# Shaping a minibinder against a globin-sensor domain

Target, a globin-sensor domain-containing protein from Paracoccaceae: METLEYEDLRLAYKPFLRPPGLEARLRDAFRLDARFTEEYPGLRHLLLARRETFADDMLRFLTTHDAIDSRFAVRDMTLCRRLAEAHLRNILPGKFGDTYLSGLEDLALLLARHNTSMLWIDAAYHDLSLSFMDQIVTHQAMTNPILRRGAYRSLATWIMLETSQFRRVFCEYARLLRHEAGPDPDAPPPDAADFSERLRRISAGLLRPD

Starting binder, 68 residues: DREQYERLQAVVAGEIDLDDAQLDAVNDFIFDGYVAAVNGDSSHPLASLTPAEFNELQDAVIDRFYDQ

The predicted pose of the binder on its target:
């Protein structure tokens, strides 16, 4: 089966990935407020220090766990690295608005096009969070509990925001693919009855007496 | 401190001729000021800045890392 080139897929699907008003709802739900702004400089400093390695470390993690298909074309790997580099640039300001969401959507679409499992995205961000937790605990400038707590709170917020938004794009991409019409806003949604029937069969099988 | 303060002023003014090592030093100077502000250490030149002002300074440095 021939797969659409990434750019054609991006142009077709991207306009339909984001629900209306998502930015404001995320800001409220993840408490991206004045306190977050005050506390973010600790995590931002650590992130900026990784500016040259962040993308390569992410891709190495995904490659090591076969989350990126070994047949991933050289062109797509280069693009993936550039999108990951741009993604870090969009994380650093700590605003998490349209520019951030747009760049994340581009990266997530490319990964989803290549059947990257959300399992390994979750695992990659878990690995990152452990690495940052170790840095915060040992950082000579963050011995003050207020600074350390602020950095930890920022880290938790950022990791959960990242994984939630990757998951949103992966789920929306899968839904749009099932329509076969692509990202047509007038296309009917996936058949919920078929999905519900599959869940019912699975649940019945799990509850069968032996 | 004076050298880094002058470089910070240049970054805020939009100057783009600093190399990565100079930008790293300016970023460290900003972060040390942030730490000083949280610790209540008034000896750092930036210790009196508000969180909003720290964010503006960090944004300017980030812009220079990526606009070269």
């Amino acid at each position: 089966m021939e797969t659409l080139e990434y750019e054609d897929l991006r142009l077709a699907y991207k306009p339909f990935l984001r629900p209306p008003g998502l930015e404001a709802r995320l800001r409220d739900a993840f408490r991206l407020d004045a306190r977050f702004t005050e506390e973010y400089p600790g995590l931002r400093h650590l992130l900026l220090a990784r500016r040259e390695t962040f993308a390569d470390d992410m891709l190495r993690f995904l490659t090591t766990h076969d989350a990126i298909d070994s047949r991933f074309a050289v062109r797509d790997m280069t693009l993936c690295r550039r999108l990951a580099e741009a993604h870090l640039r969009n994380i650093l300001p700590g605003k998490f608005g349209d520019t951030y969401l747009s760049g994340l959507e581009d990266l997530a679409l490319l990964l989803a096009r290549h059947n990257t499992s959300m399992l390994w995205i979750d695992a990659a961000y878990h690995d990152l969070s452990l690495s940052f937790m170790d840095q915060i605990v040992t950082h000579q400038a963050m011995t003050n509990p207020i600074l350390r707590r602020g950095a930890y709170r920022s880290l938790a917020t950022w990791i959960m925001l990242e994984t939630s938004q990757f998951r949103r794009v992966f789920c929306e991409y899968a839904r749009l693919l099932r329509h076969e019409a692509g990202p047509d806003p007038d296309a009917p949604p996936p058949d919920a009855a078929d999905f519900s029937e599959r869940l019912r069969r699975i649940s019945a099988g799990l509850l069968r007496p032996d | 401190d004076r050298e880094q303060y002058e470089r910070l002023q240049a970054v805020v003014a939009g100057e783009i001729d600093l190399d990565d090592a100079q930008l790293d030093a300016v970023n460290d100077f900003i972060f040390d000021g942030y730490v000083a502000a949280v610790n209540g250490d008034s000896s750092h030149p930036l210790a009196s800045l508000t969180p909003a002002e720290f964010n503006e300074l960090q944004d300017a440095v980030i812009d220079r890392f990526y606009d070269q």

The target site combines a helical stretch from T37 to L48, a basic patch formed by R44, R89 and K95 around L92, and a largely nonpolar surface from A141 to L147. The binder meets it with helix 2, which includes positions 20 to 39, and helix 3, which includes positions 51 to 67. All structures and effects on binding here are computed, and none has been tested experimentally. Each variant is made from the best design so far, the template, and compared with it.

## 1. Positions 34 and 35

Changing Y to R at position 34 and V to Y at position 35 is predicted to decrease affinity sharply. Binder Y34 lies against target P41 and L147 and hydrogen-bonds to the E38 backbone. Arginine keeps only P41 and brings a positive charge near target R44. The new Y35 adds contacts, including a hydrogen bond to target T143, but apparently cannot compensate.

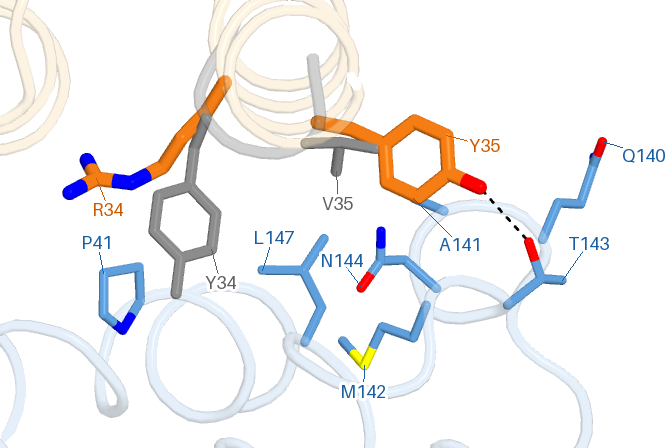
Y to R at position 34 and V to Y at position 35, with old side chains gray, new ones orange, and target residues including P41, T143 and L147 blue. Here and below, any dashes link polar atoms that lie close in one sampled model; the text goes by what most predictions agree on, which may be fewer bonds.

## 2. Positions 32 and 62

The variant with D to M at position 32 and I to E at position 62 is expected to bind far more strongly than the template. Binder D32 has no stable partner, whereas methionine reaches target A141. Isoleucine simply rests on target R44 and L92; glutamate forms a salt bridge with R44 while touching L48 and L92. Both mutations plausibly suit their surroundings, though their shares cannot be separated. This variant becomes the template.

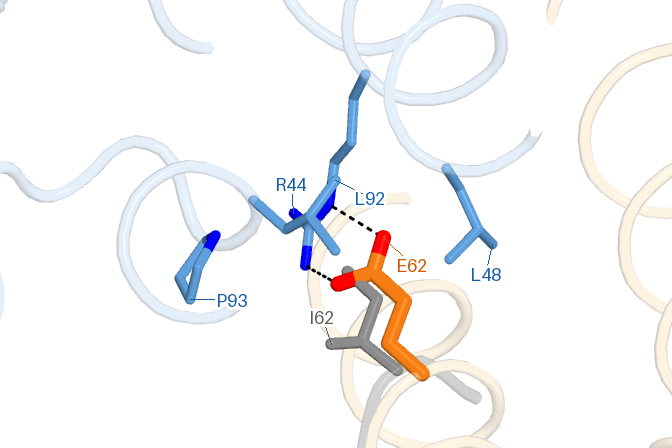
I to E at position 62, with target R44, L48, L92 and P93.

## 3. Positions 24 and 65

With D to S at position 24 and F to W at position 65, the prediction is about level with the template. Serine gives up the salt bridge to target R51, and tryptophan covers target L48 and R51 as phenylalanine does. Either the bridge is dispensable or the larger ring offsets its loss. The template is unchanged.

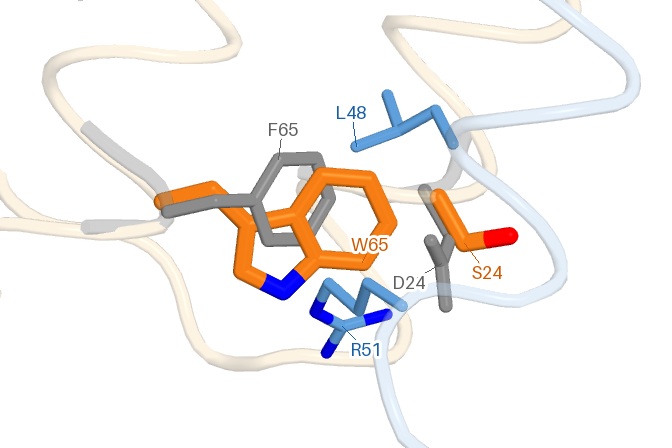
D to S at position 24 and F to W at position 65, beside target L48 and R51.

## 4. Positions 31 and 58

Mutating F to Y at position 31 and Q to P at position 58 lowers the predicted affinity. The ring at 31 keeps target H45, A141 and M142 but trades H139 for P41 and G42. Proline loses the glutamine's hydrogen bond to the target P41 backbone. It also lacks the amide hydrogen a helix relies on, so it may disturb helix 3, where binder F65 and Y66 both shed contacts.

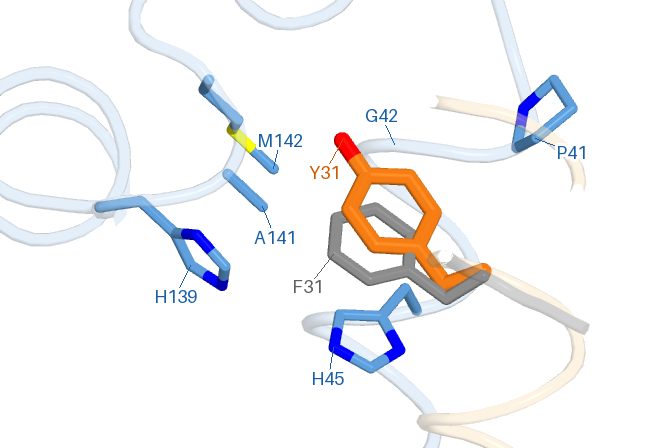
F to Y at position 31, among target P41, G42, H45, H139, A141 and M142.

## 5. Positions 32 and 34

The variant carrying M to F at position 32 and Y to K at position 34 is expected to bind much more weakly. The model cannot place it reliably, so its contacts are unknown. As in variant 1, a flexible cation replaces the ring that covers target P41 and L147, making position 34 a reasonable suspect.

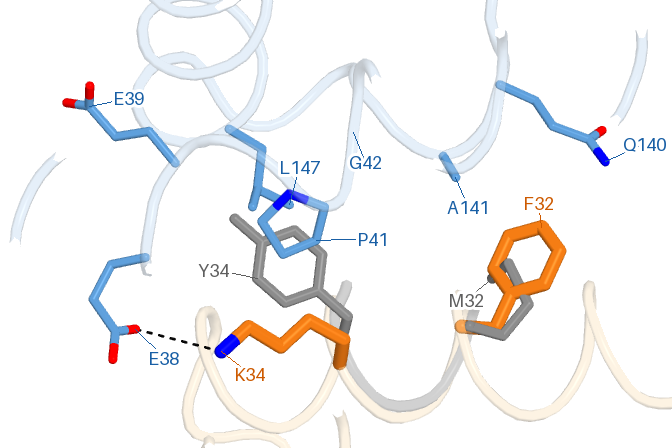
M to F at position 32 and Y to K at position 34, near target E38, P41, A141 and L147.

## 6. Positions 34 and 66

Y to W at position 34, together with Y to F at position 66, gives a worse prediction than the template. Tryptophan preserves the hydrogen bond to the target E38 backbone and the packing on P41 and L147, while phenylalanine keeps target R89 and L92 and adds L48 and R51. Binder Q58 does lose its hold on target P41, but the contacts offer no clear explanation.

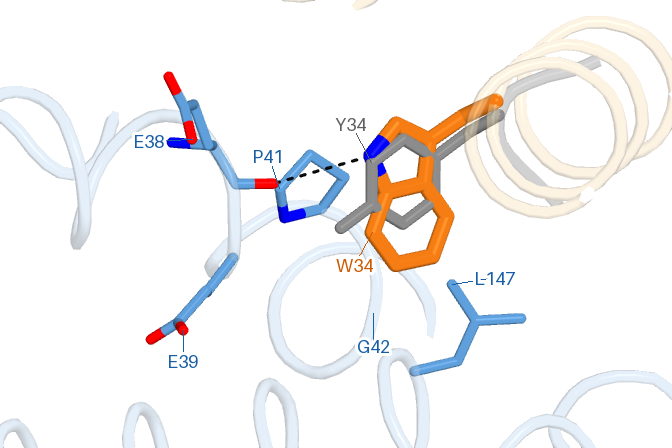
Y to W at position 34, with target E38, P41, G42 and L147.

## 7. Positions 51 and 65

Changing P to D at position 51 and F to N at position 65 greatly reduces the modeled affinity. Binder P51 sits against target E38, so aspartate puts two negative charges together. The small, polar asparagine leaves target L48 and R51 without the ring that covers them. Repulsion and lost packing could both contribute.

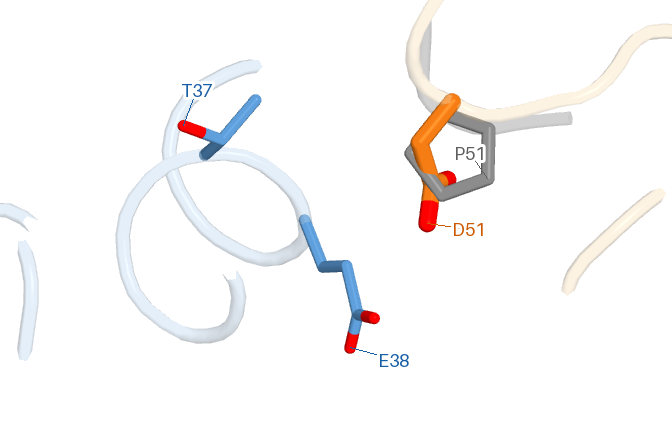
P to D at position 51, next to target T37 and E38.

## 8. Positions 38 and 59

The variant with V to W at position 38 and D to W at position 59 is predicted to bind less well than the template. The bulkier residue at 38 finds only the partners valine already has, target I146 and L147. At 59, the template's salt bridge to target R44 gives way to packing on P93, probably a poor exchange in such a basic patch.

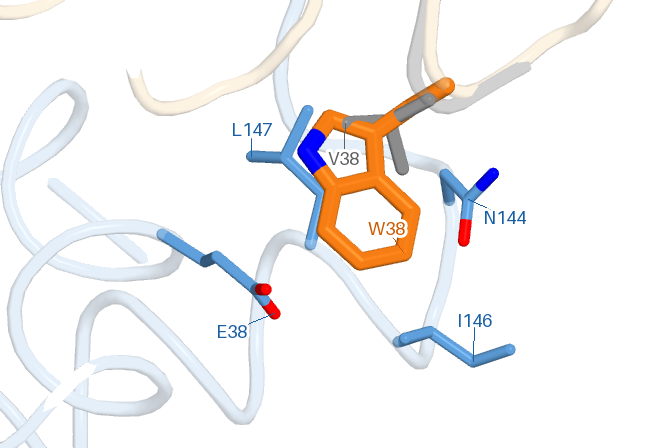
V to W at position 38, with target E38, N144, I146 and L147.

## 9. Positions 62 and 66

With E to D at position 62 and Y to N at position 66, predicted binding falls below the template's. Aspartate still pairs with target R44 but, one methylene shorter, misses L48 and L92. Asparagine only grazes target R89, where tyrosine lies across R89 and L92. Charge alone seems insufficient here without some nonpolar contact.

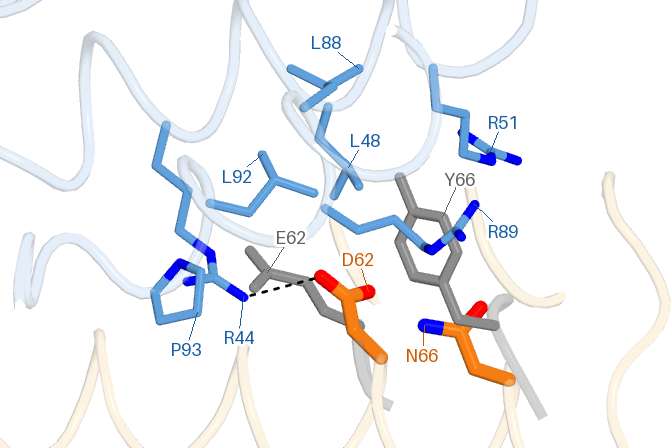
E to D at position 62 and Y to N at position 66, facing target R44, L48, R89 and L92.

## 10. Positions 59 and 62

Mutating D to E at position 59 and E to K at position 62 is predicted to cost a great deal of affinity. The acid at 59 switches from target R44 to K95. Lysine touches target L92 and P93 but cannot pair with R44. That arginine thus loses both acidic partners and has a cation for a neighbor, a likely cause of the drop.

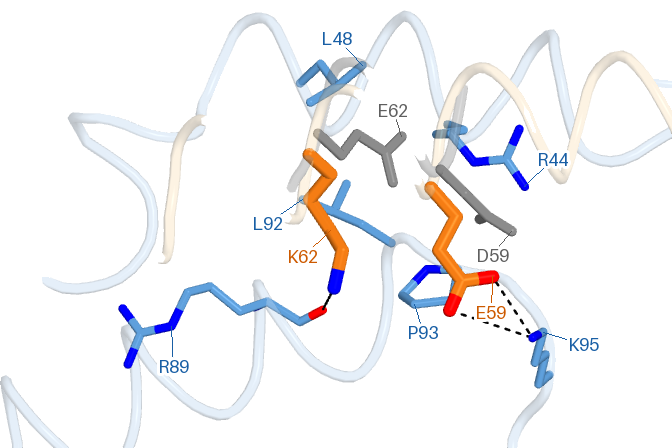
D to E at position 59 and E to K at position 62, with target R44, L92, P93 and K95.

## 11. Positions 58 and 62

The variant carrying Q to R at position 58 and E to N at position 62 is expected to be a weaker binder than the template. Arginine hydrogen-bonds to the backbone of target T37 instead of P41. Asparagine offers target R44 a neutral hydrogen bond in place of a salt bridge, and binder D59 turns to target K95. Again, R44 appears to prefer a negative charge.

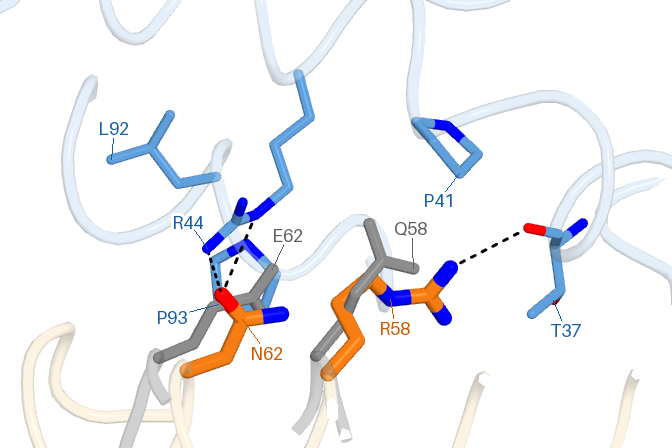
Q to R at position 58 and E to N at position 62, with the old binder laid onto the new pose near target T37, P41, R44 and P93.

## 12. Positions 23 and 27

L to F at position 23, together with N to S at position 27, improves on the template in the prediction. Leucine makes no lasting contact, whereas the ring settles on target L48 and R51, and binder D20 gains a salt bridge and a backbone hydrogen bond to that arginine. Serine gives up asparagine's hydrogen bond to target H45 and only brushes L48. The new contacts presumably outweigh such losses, and both mutations enter the template.

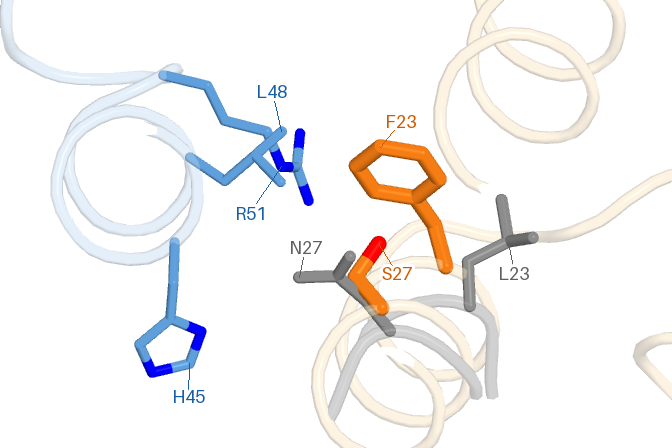
L to F at position 23 and N to S at position 27, beside target H45, L48 and R51.

## 13. Positions 31 and 55

Changing F to N at position 31 and N to V at position 55 severely decreases the predicted affinity, and no dependable bound arrangement emerges. In the template, binder F31 nestles among target H45, H139, A141 and M142, a space asparagine probably cannot fill. Valine may add to the problem, since it cannot copy the hydrogen bond from binder N55 to the target T37 backbone and is less comfortable in helices.

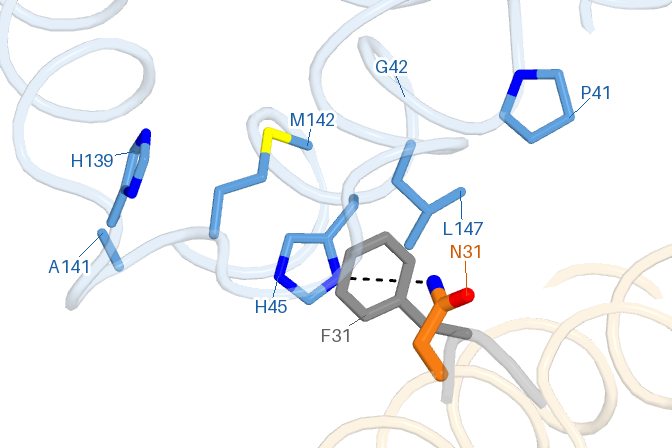
F to N at position 31, among target H45, H139, A141 and M142.

## 14. Positions 32 and 58

The variant with M to F at position 32 and Q to R at position 58 is expected to bind more weakly than the template. Phenylalanine touches target A141 just as methionine does. Arginine trades target L48 for H45, gaining a hydrogen bond, but brings its positive charge alongside R44. Binder D20 also loses target R51, which may matter as much.

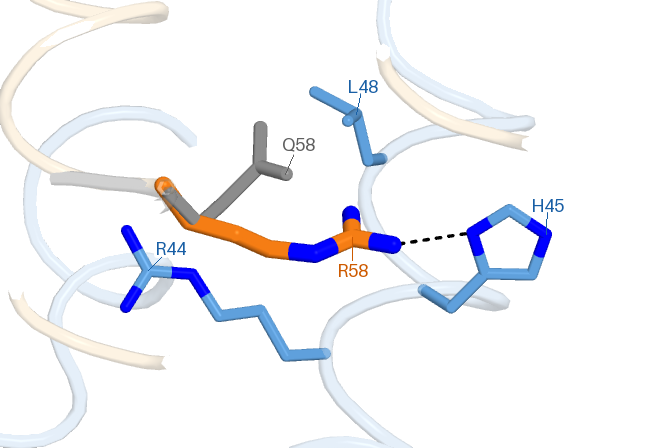
Q to R at position 58, with target R44, H45 and L48.

## 15. Positions 59 and 62

With D to P at position 59 and E to R at position 62, the prediction is far worse than the template's. Salt bridges from these positions to target R44 and K95 give way to simple packing on P93 and L92, although binder E56 picks up K95. The charge reversal echoes variant 10, and proline may also strain helix 3.

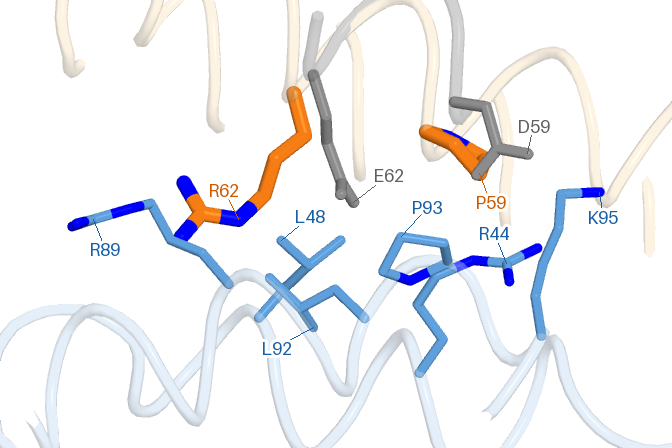
D to P at position 59 and E to R at position 62, facing target R44, L92, P93 and K95.

## 16. Positions 27 and 55

Mutating S to A at position 27 and N to L at position 55 leaves the modeled affinity essentially unchanged. Alanine, like serine, hardly meets the target. Leucine replaces the hydrogen bond to target T37 with packing on T37 and P41. That bond therefore looks replaceable, which points toward the loss of binder F31 in variant 13. The template keeps S27 and N55.

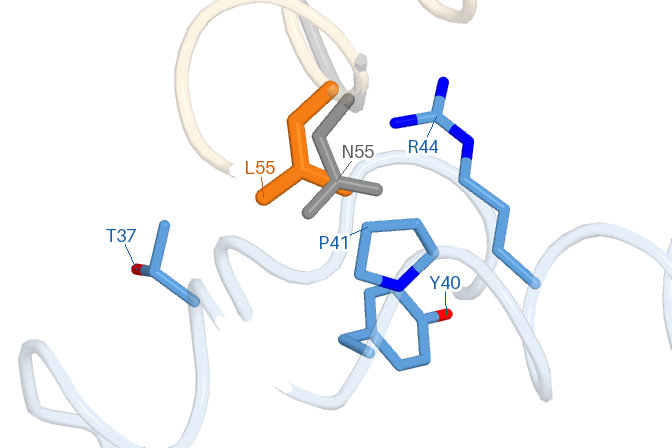
N to L at position 55, with target T37, Y40, P41 and R44.

## 17. Positions 27 and 51

The variant carrying S to R at position 27 and P to D at position 51 is expected to bind far more weakly, and its placement is too uncertain to read contacts from. Arginine may crowd target H45 and L48 and bring a like charge toward R51. Aspartate would presumably face target E38, as in variant 7.

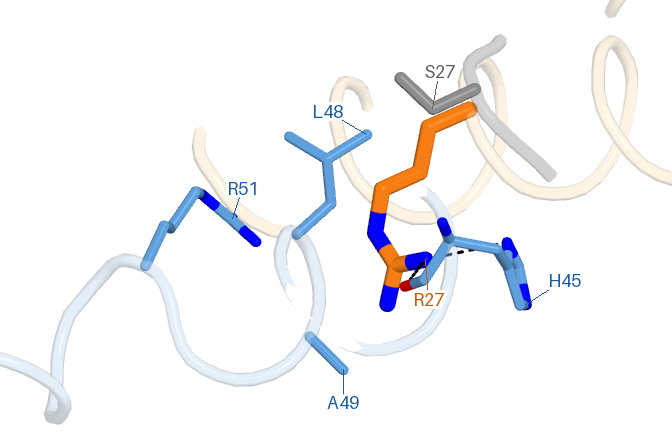
S to R at position 27, near target H45, L48, A49 and R51.

## The resulting design

The best design overall is variant 12: DREQYERLQAVVAGEIDLDDAQFDAVSDFIFMGYVAAVNGDSSHPLASLTPAEFNELQDAVEDRFYDQ

It carries L to F at position 23, N to S at position 27, D to M at position 32 and I to E at position 62. Its interface is modeled with confidence, and it is predicted to bind far better than the starting design.

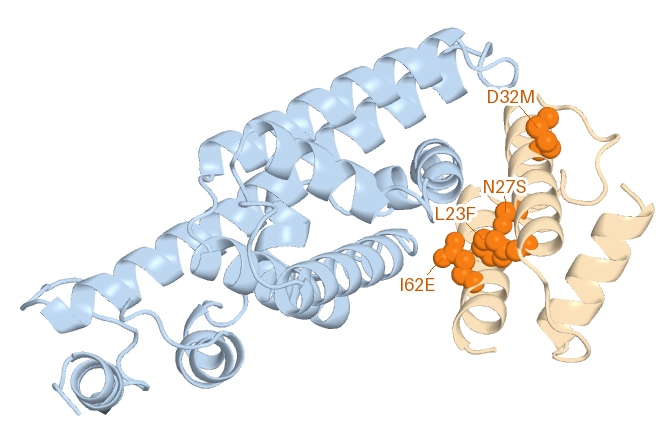
The whole final complex, with the target pale blue, the binder pale orange and the side chains that differ from the start as orange spheres.

## What the target wants

Since the mutations come in pairs, preferences at single positions are inferences. On helix 2, the predictions favor F31 between target H45 and M142, Y34 over target P41 and the E38 backbone, and F23 on target L48 and R51. Binder M32, V35 and V38 supply modest nonpolar side chains for target A141, I146 and L147, and enlarging them shows no benefit. Position 27 does well with serine or alanine.

On helix 3, they favor acids facing target R44 and K95: D59, and especially E62, which is long enough to touch target L92 too. Aromatic rings suit binder positions 65 and 66, against target R51 and R89, while 55 accepts asparagine or leucine.

The predictions argue against positive charge at binder positions 27, 34, 58 and 62, an acid at 51 opposite target E38, proline at 58 or 59, and small polar replacements for the rings at 31, 65 and 66.